The target is a response regulator transcription factor from the Enterobacter cloacae complex, possibly just one domain of it: AQIREILISESAWEEMTCLFAPSLIEATNNFLEQQRIFELCKSYHALTRREKQIFKLAINGLQNKQIASELGISEITVKVHRRRVMDKMQVRTLADLVHAAGTLQIGKSHCPPRKNY

The starting binder is an antibody Fv: VH: DVQLQESGPSLVKPSQTLSLTCSVTGDSITSNSWSWIRKFPGNRLEYMGYVSSGGYPSYNPSLKSRISITRDTSKNQYYLDLNSVTTEDTATYYCANSEGDYWGQGTLVTVSA VL: DIVLTQSPATLSVTPGNSVSLSCRASQSIDYLLHWYQQKSHESPRLLIKAASELQSGIPSRFSGSGSGTDFTLSINSVETEDFGMYFCQQILQDIYTFGGGTKLEIK

This is the structural model for those sequences.
């Protein structure tokens, strides 16, 4: 049930353009942080559908064997996807990936889906 | 150790639904991901889809309006339903685990009037 | 979607000679490619996992190489039992598509 909810929670928000671009006023106060969030959101939207599934399962603590079984793929394939996720998200550790997921508030309005980059 | 066995009709009329069963022994179907593959005359293989260990199916887009893959965990079986068949669906149908290590022996299904 | 193109479609060989079978992916799949053998009236048999990992019980005359988009299955000193169909399968993305196959036949 928890794993199914993780996989099926994908929303139109995750495929849309980020709704929160820095405003001129926000840019003067929080420009670097808003730009950082925006670039992180862009990285997330550059993930393939499978990579987003891997991302979501990994940040919820599933082991590679569990991820492989849930997605109908091998552990070897999970490791490759996981490496690609880490590279695209520009992180080196799972802890950093979890932090990135927290910053993006995956499943909330801060990082809606994007179609065009 | 793990064995898969296809069962179902060998002859199906056009426009009907092709229904096949794969019986799995030696492993629980909730511990793996399970696929349906078919081989056409002329030796072409087509990956039809799978059902994951969590019960989620994924289908070949060429079949998505006609295909259903389901399972019954109490019987340790999973199923293929292919609707609105034509003679072009004549093939040998295989069940297999998604890693490709274990395959059933295949069942020839002919679609003809 | 990822298209796998196998060549040649048919390969005629005299037993004892060596052959190479090609599989080309339409985009990079890293090393995530399986090779299968299928003889007449048999189910497919996994030979090589992940481009190069020879499966238990498969003769050492079989080997796989390649990564990215270009993959090769090599059979050193073909034996009469090796004739049949050979398929590659990408395992990067669902739906895990197969190549069109190469028929290995006696020359």
């Amino acid at each position: 049930a928890q794993i199914r909810e993780i996989l099926i929670s994908e929303s139109a928000w995750e495929e849309m353009t980020c709704l929160f671009a820095p405003s001129l006023i926000e840019a003067t106060n929080n420009f670097l942080e808003q730009q950082r969030i925006f670039e992180l959101c862009k990285s997330y939207h550059a993930l393939t559908r499978r990579e987003k599934q891997i991302f979501k399962l990994a940040i919820n603590g599933l082991q590679n064997k569990q991820i492989a079984s849930e997605l109908g793929i091998s552990e070897i394939t999970v490791k490759v996807h996981r490496r690609r996720v880490m590279d695209k998200m520009q992180v080196r550790t799972l802890a950093d990936l979890v932090h990135a997921a927290g910053t993006l508030q995956i499943g909330k309005s801060h990082c809606p889906p994007r179609k065009n980059y | 150790d793990v064995q898969l066995q296809e069962s179902g009709p060998s002859l199906v009329k056009p426009s009907q639904t092709l229904s096949l069963t794969c019986s799995v022994t030696g492993d629980s179907i909730t511990s793996n991901s399970w696929s349906w593959i078919r081989k056409f005359p002329g030796n072409r293989l087509e990956y039809m889809g799978y059902v994951s260990s969590g019960g989620y199916p994924s289908y070949n887009p060429s079949l998505k309006s006609r295909i259903s893959i389901t399972r019954d965990t109490s019987k340790n079986q999973y199923y293929l339903d292919l609707n609105s068949v034509t003679t072009e669906d004549t093939a040998t149908y295989y069940c297999a685990n998604s890693e490709g290590d274990y395959w059933g022996q295949g069942t020839l299904v002919t679609v003809s009037a | 979607d990822i298209v796998l193109t196998q060549s040649p479609a048919t390969l005629s060989v005299t037993p004892g000679n060596s052959v190479s079978l090609s599989c080309r992916a339409s985009q990079s799949i890293d090393y995530l490619l399986h090779w299968y053998q299928q003889k007449s009236h048999e189910s497919p048999r996994l030979l090589i996992k992940a481009a190069s990992e020879l499966q238990s019980g498969i003769p050492s005359r079989f080997s796989g190489s390649g990564s990215g988009t270009d993959f090769t299955l090599s059979i050193n000193s073909v034996e009469t039992e090796d004739f049949g169909m050979y398929f590659c399968q990408q395992i990067l993305q669902d739906i895990y598509t197969f190549g069109g196959g190469t028929k290995l036949e006696i020359k």

The site is mostly helical, taking in target R4, R49, R50, Q53 and much of the stretch from S69 to R84, with a loop at G72, I73 and S74. Numbering is sequential along each chain, not an antibody scheme. All structures and outcomes here are computed, not measured.

The model estimates that light D30Y, in CDR-L1, diminishes binding. Neither the start nor this variant can be placed reliably on the target, so contacts can't tell us why.

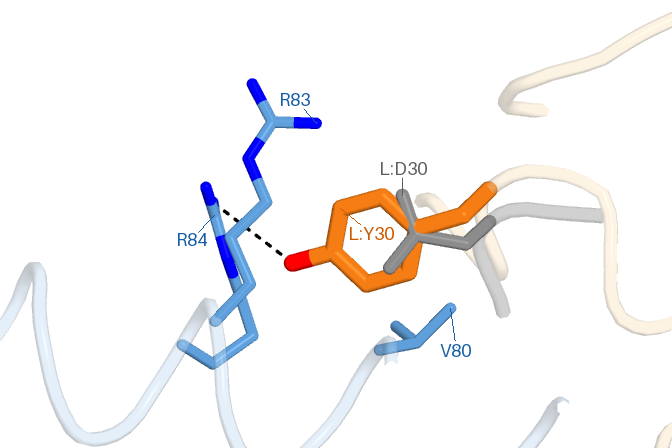
Light D30Y near target V80, R83 and R84, with the old side chain gray, the new one orange and target residues blue. Only one of the repeated predictions is pictured each time, with dashes for its possible hydrogen bonds; the text goes by what most predictions agree on, which may be fewer bonds.

With heavy S98R in CDR-H3, the binder is predicted to underperform the start. The pose remains uncertain, though a long cation might be unwelcome at such an arginine-rich site.

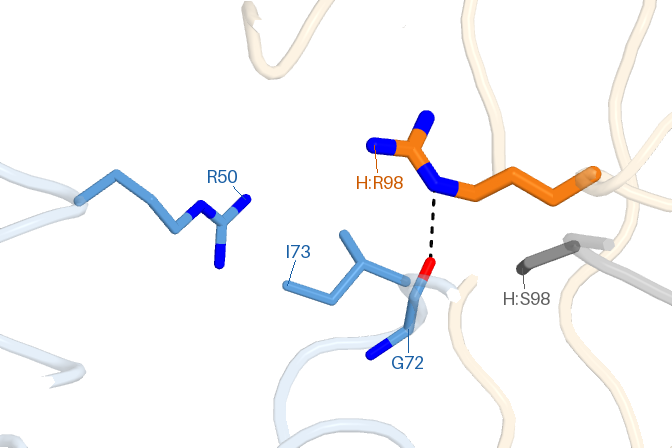
Heavy S98R near target R50, G72 and I73.

Light I91H alters CDR-L3, and the predicted grip stays about as it was. There is no trustworthy pose to interpret, and the start remains the best design so far.

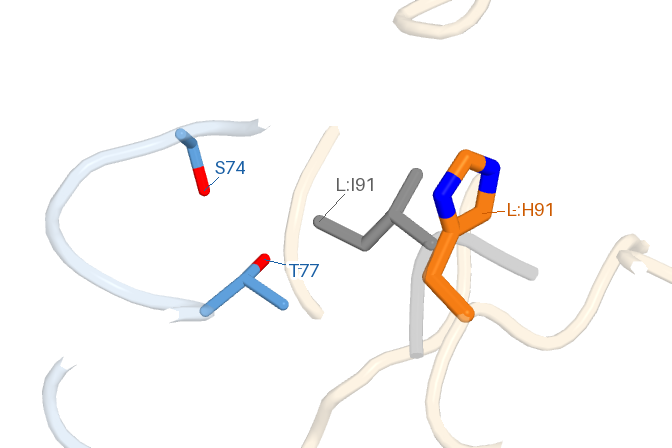
Light I91H near target S74 and T77.

The model estimates that heavy E99N boosts binding. A credible pose now appears, with this CDR-H3 asparagine just brushing target S74. So light a touch explains little, but a shorter, neutral side chain may be easier to accommodate than glutamate. The mutation is carried forward.

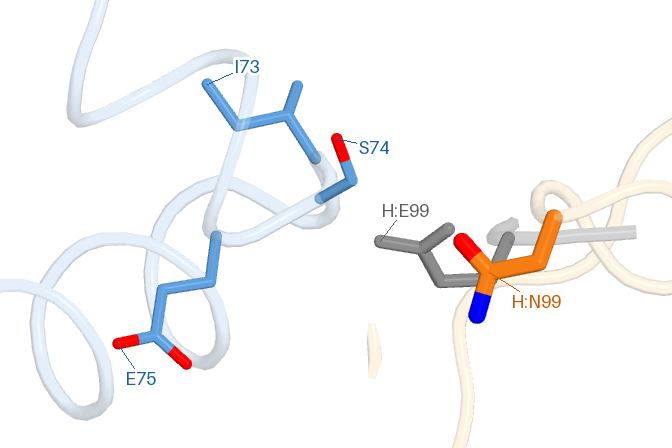
Heavy E99N near target I73, S74 and E75.

With heavy S53L, the binder is expected to trail the best design so far. This CDR-H2 serine hydrogen-bonds to the backbone of target S69. Leucine rests against the same residue but has no hydroxyl, so the lost bond is the likely cost.

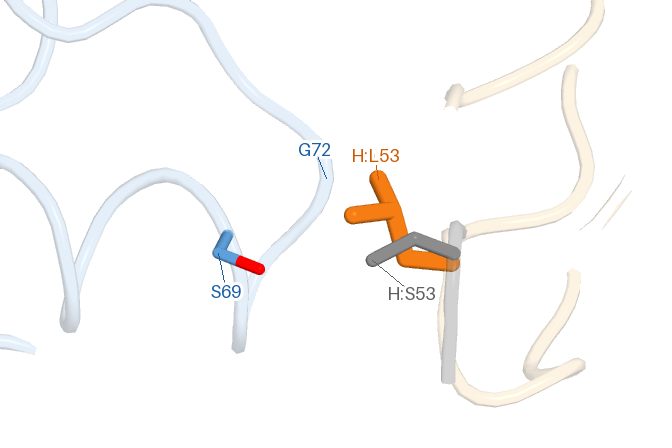
Heavy S53L near target S69 and G72.

Light D94G changes CDR-L3, and the modelled grip loosens. The aspartate forms a salt bridge with target R50, whereas glycine makes no lasting contact.

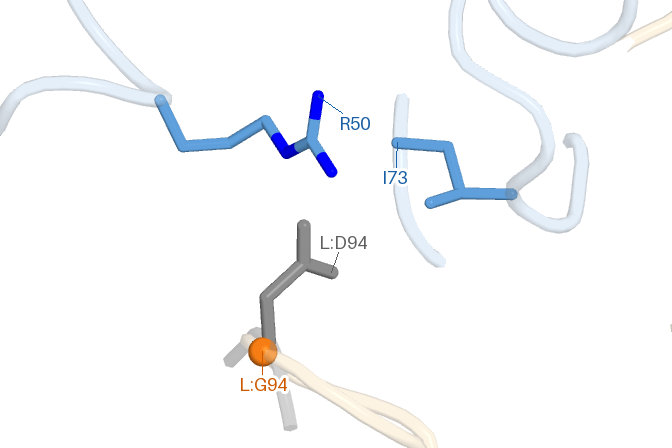
Light D94G near target R50 and I73.

For light D94N, the model estimates diminished binding. The pose also becomes uncertain. Asparagine keeps roughly the shape of aspartate but cannot form its salt bridge to target R50, so both substitutions point to the charge as what matters.

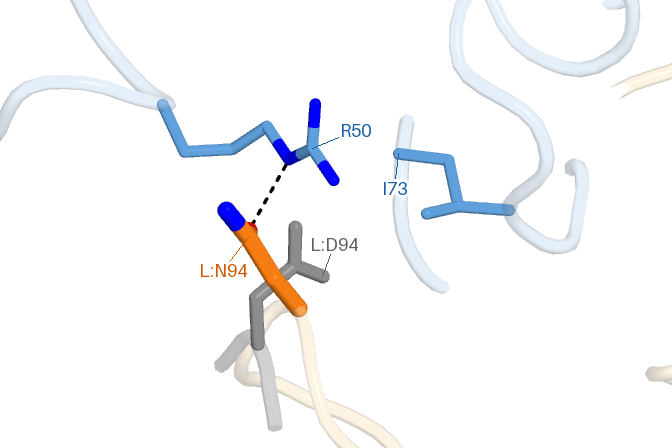
Light D94N near target R50 and I73.

With heavy S58E, the binder is predicted to outbind the best design so far. The CDR-H2 serine has no consistent partner, while glutamate has the reach and charge to form salt bridges with target R49 and R50. It stays in, alongside heavy E99N.

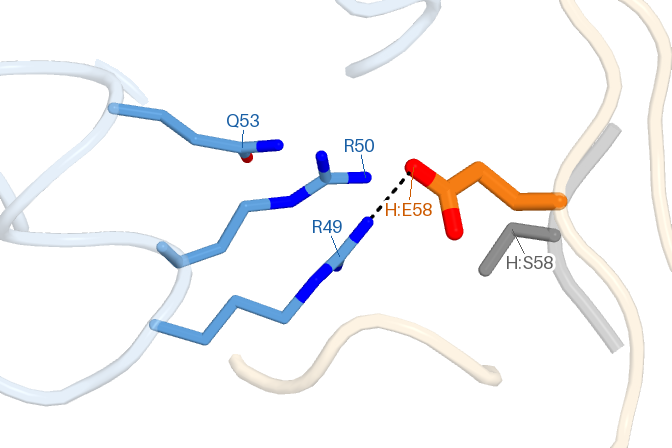
Heavy S58E near target R49, R50 and Q53.

Heavy G54S adds a side chain in CDR-H2, and the predicted grip slackens. Where glycine has no regular contact, serine hydrogen-bonds to target E70, and light Y96 settles against target I73. However, heavy S33 loses its bond to the target G72 backbone, and light I91 comes off target I76. The new contacts apparently don't repay those losses.

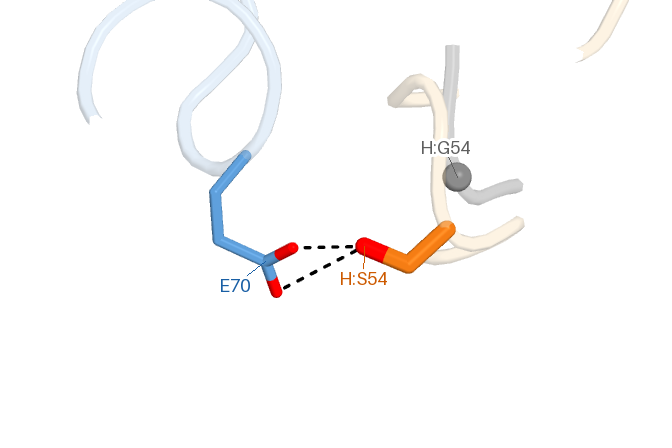
Heavy G54S near target E70.

By the model's estimate, heavy S33A reduces binding. Both serine and alanine sit against target G72 from CDR-H1, but only serine hydrogen-bonds to its backbone. That bond seems to count in this design.

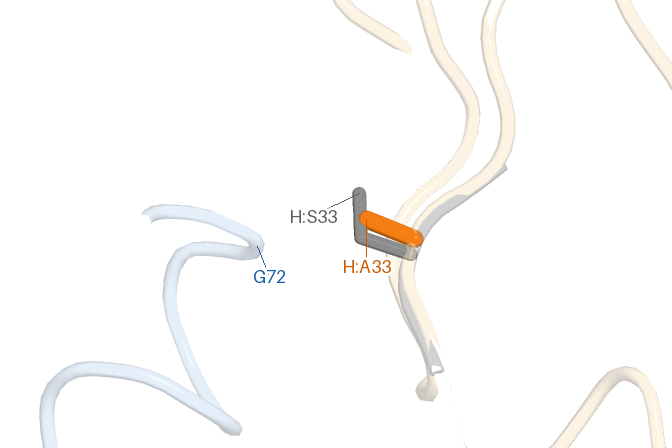
Heavy S33A near target G72.

A variant carrying heavy Y50F + light Y96D is expected to fall far below the best design so far. No dependable pose survives. Heavy Y50, in CDR-H2, normally lies against target G72 and hydrogen-bonds to target R50 and the L71 backbone, and phenylalanine lacks the hydroxyl for such bonds. Light Y96, in CDR-L3, only grazes the target G72–S74 loop, but aspartate swaps its ring for a charge. Either mutation, or both, could be responsible.

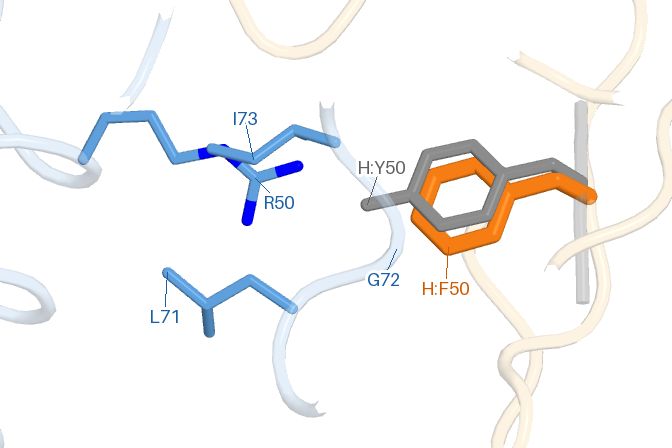
Heavy Y50F, with the variant laid onto the earlier design's pose, near target R50, L71, G72 and I73.

Light L92G trims CDR-L3, and the computed grip loosens sharply. Leucine leans on target H81 while its backbone hydrogen-bonds to that residue. With glycine the pose becomes unreliable, perhaps because the side chain both supplies nonpolar contact and steadies the backbone.

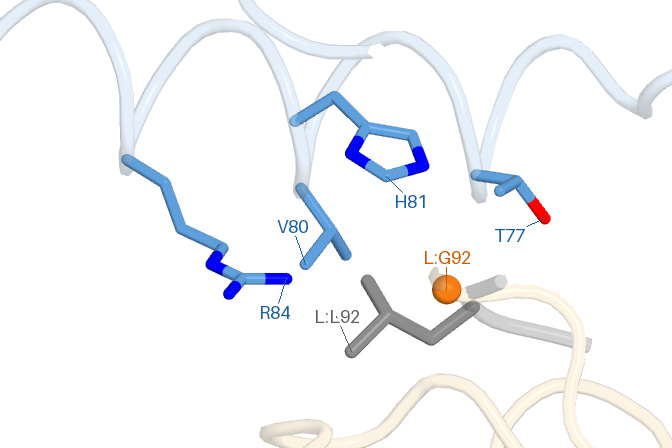
Light L92G near target T77, V80, H81 and R84.

The model estimates that heavy S33A + light Y31G greatly diminishes binding. The alanine gives up the bond to target G72 and only skims L71 and G72, while the CDR-L1 glycine loses tyrosine's contact with target V80. The pose shifts: light Y96 gains a hydrogen bond to target R50, but heavy Y50 loses its hold on target L71 and G72, and heavy S53 loses a bond to target S69. Heavy S33A alone costs less, suggesting that light Y31G adds to the damage, though it is not tested by itself.

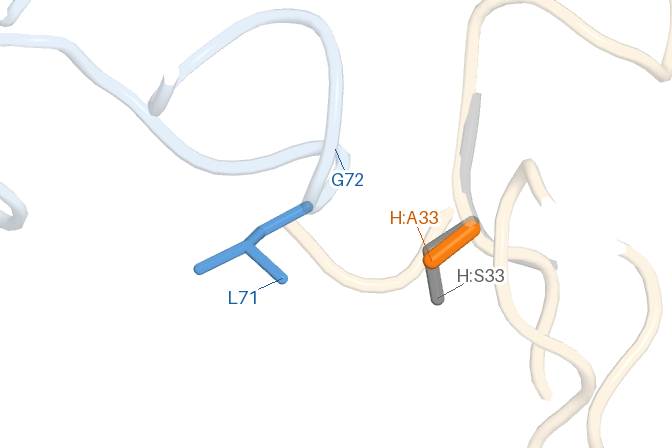
Heavy S33A, with the old binder laid onto the new pose, near target L71 and G72.

With light Y96T, the binder is predicted to lag far behind the best design so far. Tyrosine's faint contact with target G72, I73 and S74 disappears. Heavy S53 gains packing against target S69, but the heavy S33 bond to target G72 and the light I91 contact with target I76 both go. The ring may support its neighbors more than its own contacts suggest.

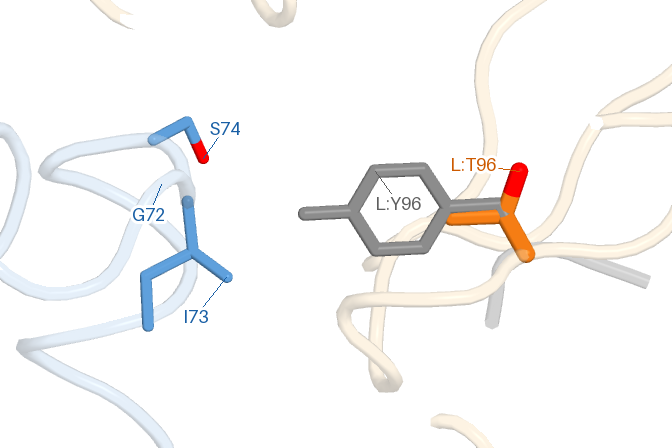
Light Y96T near target G72, I73 and S74.

Light Q93G removes a CDR-L3 side chain, and the predicted grip tightens. Neither residue engages the target, but the backbone of light D94 now hydrogen-bonds to target R50, and light Y96 nestles against target I73. Glycine's flexibility plausibly lets the loop seat better. This mutation is kept too.

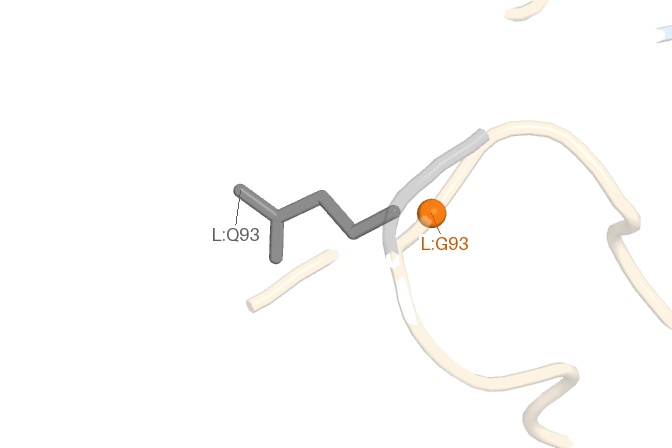
Light Q93G, with no target residue close enough to be drawn.

The model estimates that heavy S98N + heavy D101P, both in CDR-H3, boosts binding. Serine only brushes target G72, whereas asparagine hydrogen-bonds to its backbone. Heavy N99 also closes in on target I73 and S74, bonding to the S74 backbone. Neither aspartate nor proline at heavy 101 holds a target contact, though proline could stiffen the loop. The credit can't be divided, and both are carried forward.

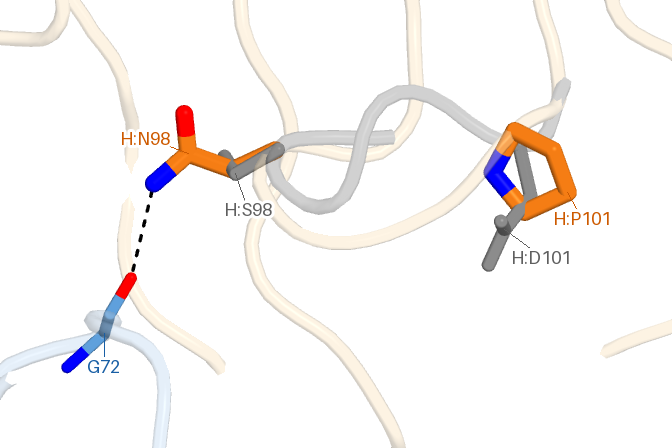
Heavy S98N + heavy D101P, with the old binder laid onto the new pose, near target G72.

With heavy S33A + light Y96H, the binder is expected to track the best design so far closely. Alanine stays against target G72 without the hydrogen bond. Tyrosine contacts target I73 and bonds to the S74 backbone, while histidine hardly reaches I73. These losses don't explain a tie. Possibly heavy N98 and N99 now secure that loop, and histidine keeps enough of a ring. Neither mutation is kept.

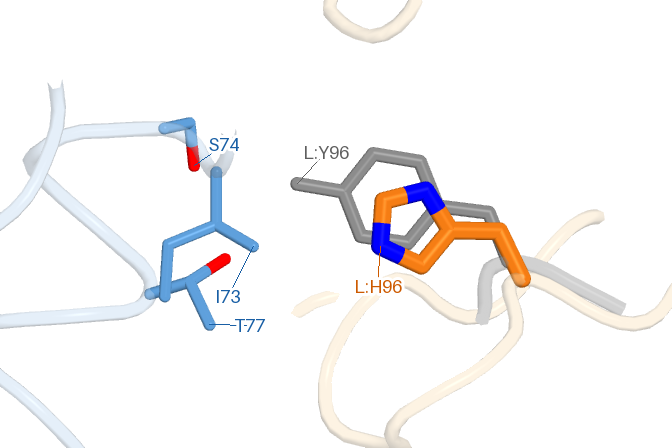
Light Y96H near target I73, S74 and T77.

The best design overall carries heavy S58E + heavy S98N + heavy E99N + heavy D101P + light Q93G. It has a confidently modelled interface and is predicted to bind far better than the start: VH: DVQLQESGPSLVKPSQTLSLTCSVTGDSITSNSWSWIRKFPGNRLEYMGYVSSGGYPEYNPSLKSRISITRDTSKNQYYLDLNSVTTEDTATYYCANNNGPYWGQGTLVTVSA VL: DIVLTQSPATLSVTPGNSVSLSCRASQSIDYLLHWYQQKSHESPRLLIKAASELQSGIPSRFSGSGSGTDFTLSINSVETEDFGMYFCQQILGDIYTFGGGTKLEIK

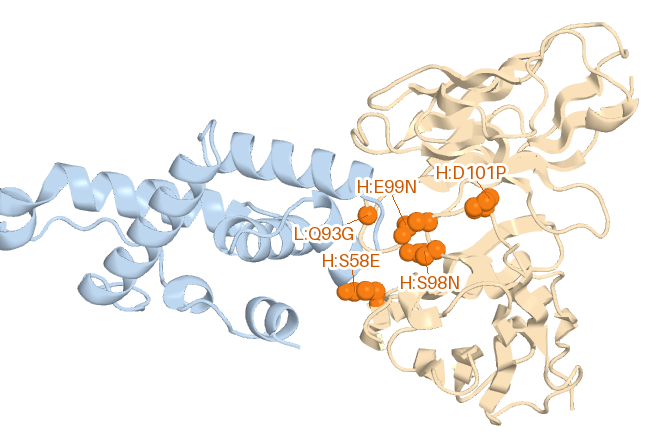
The whole final complex, with the target pale blue, the binder pale orange and side chains that differ from the start as orange spheres.

The predictions favor acids facing the target's arginines: heavy E58 and light D94 at R49 and R50, and light D30 at R83. Along target S69–S74, they favor neutral hydrogen bonders that can reach the backbone, namely heavy S33, Y50, S53, N98 and N99. Target I76, T77, V80 and H81 are met by aromatic or aliphatic side chains at light Y31, L32, I91 and L92, although light L32 is never varied. Light 96 seems to want a ring beside target I73, and glycine is favored at light 93 and heavy 54.

The same predictions argue against removing the acid at light 30 or 94, putting arginine at heavy 98 or glutamate at heavy 99, and trading the heavy S53 hydroxyl for a hydrophobe. Above all, they warn against shrinking light L92 or Y96 to a small residue.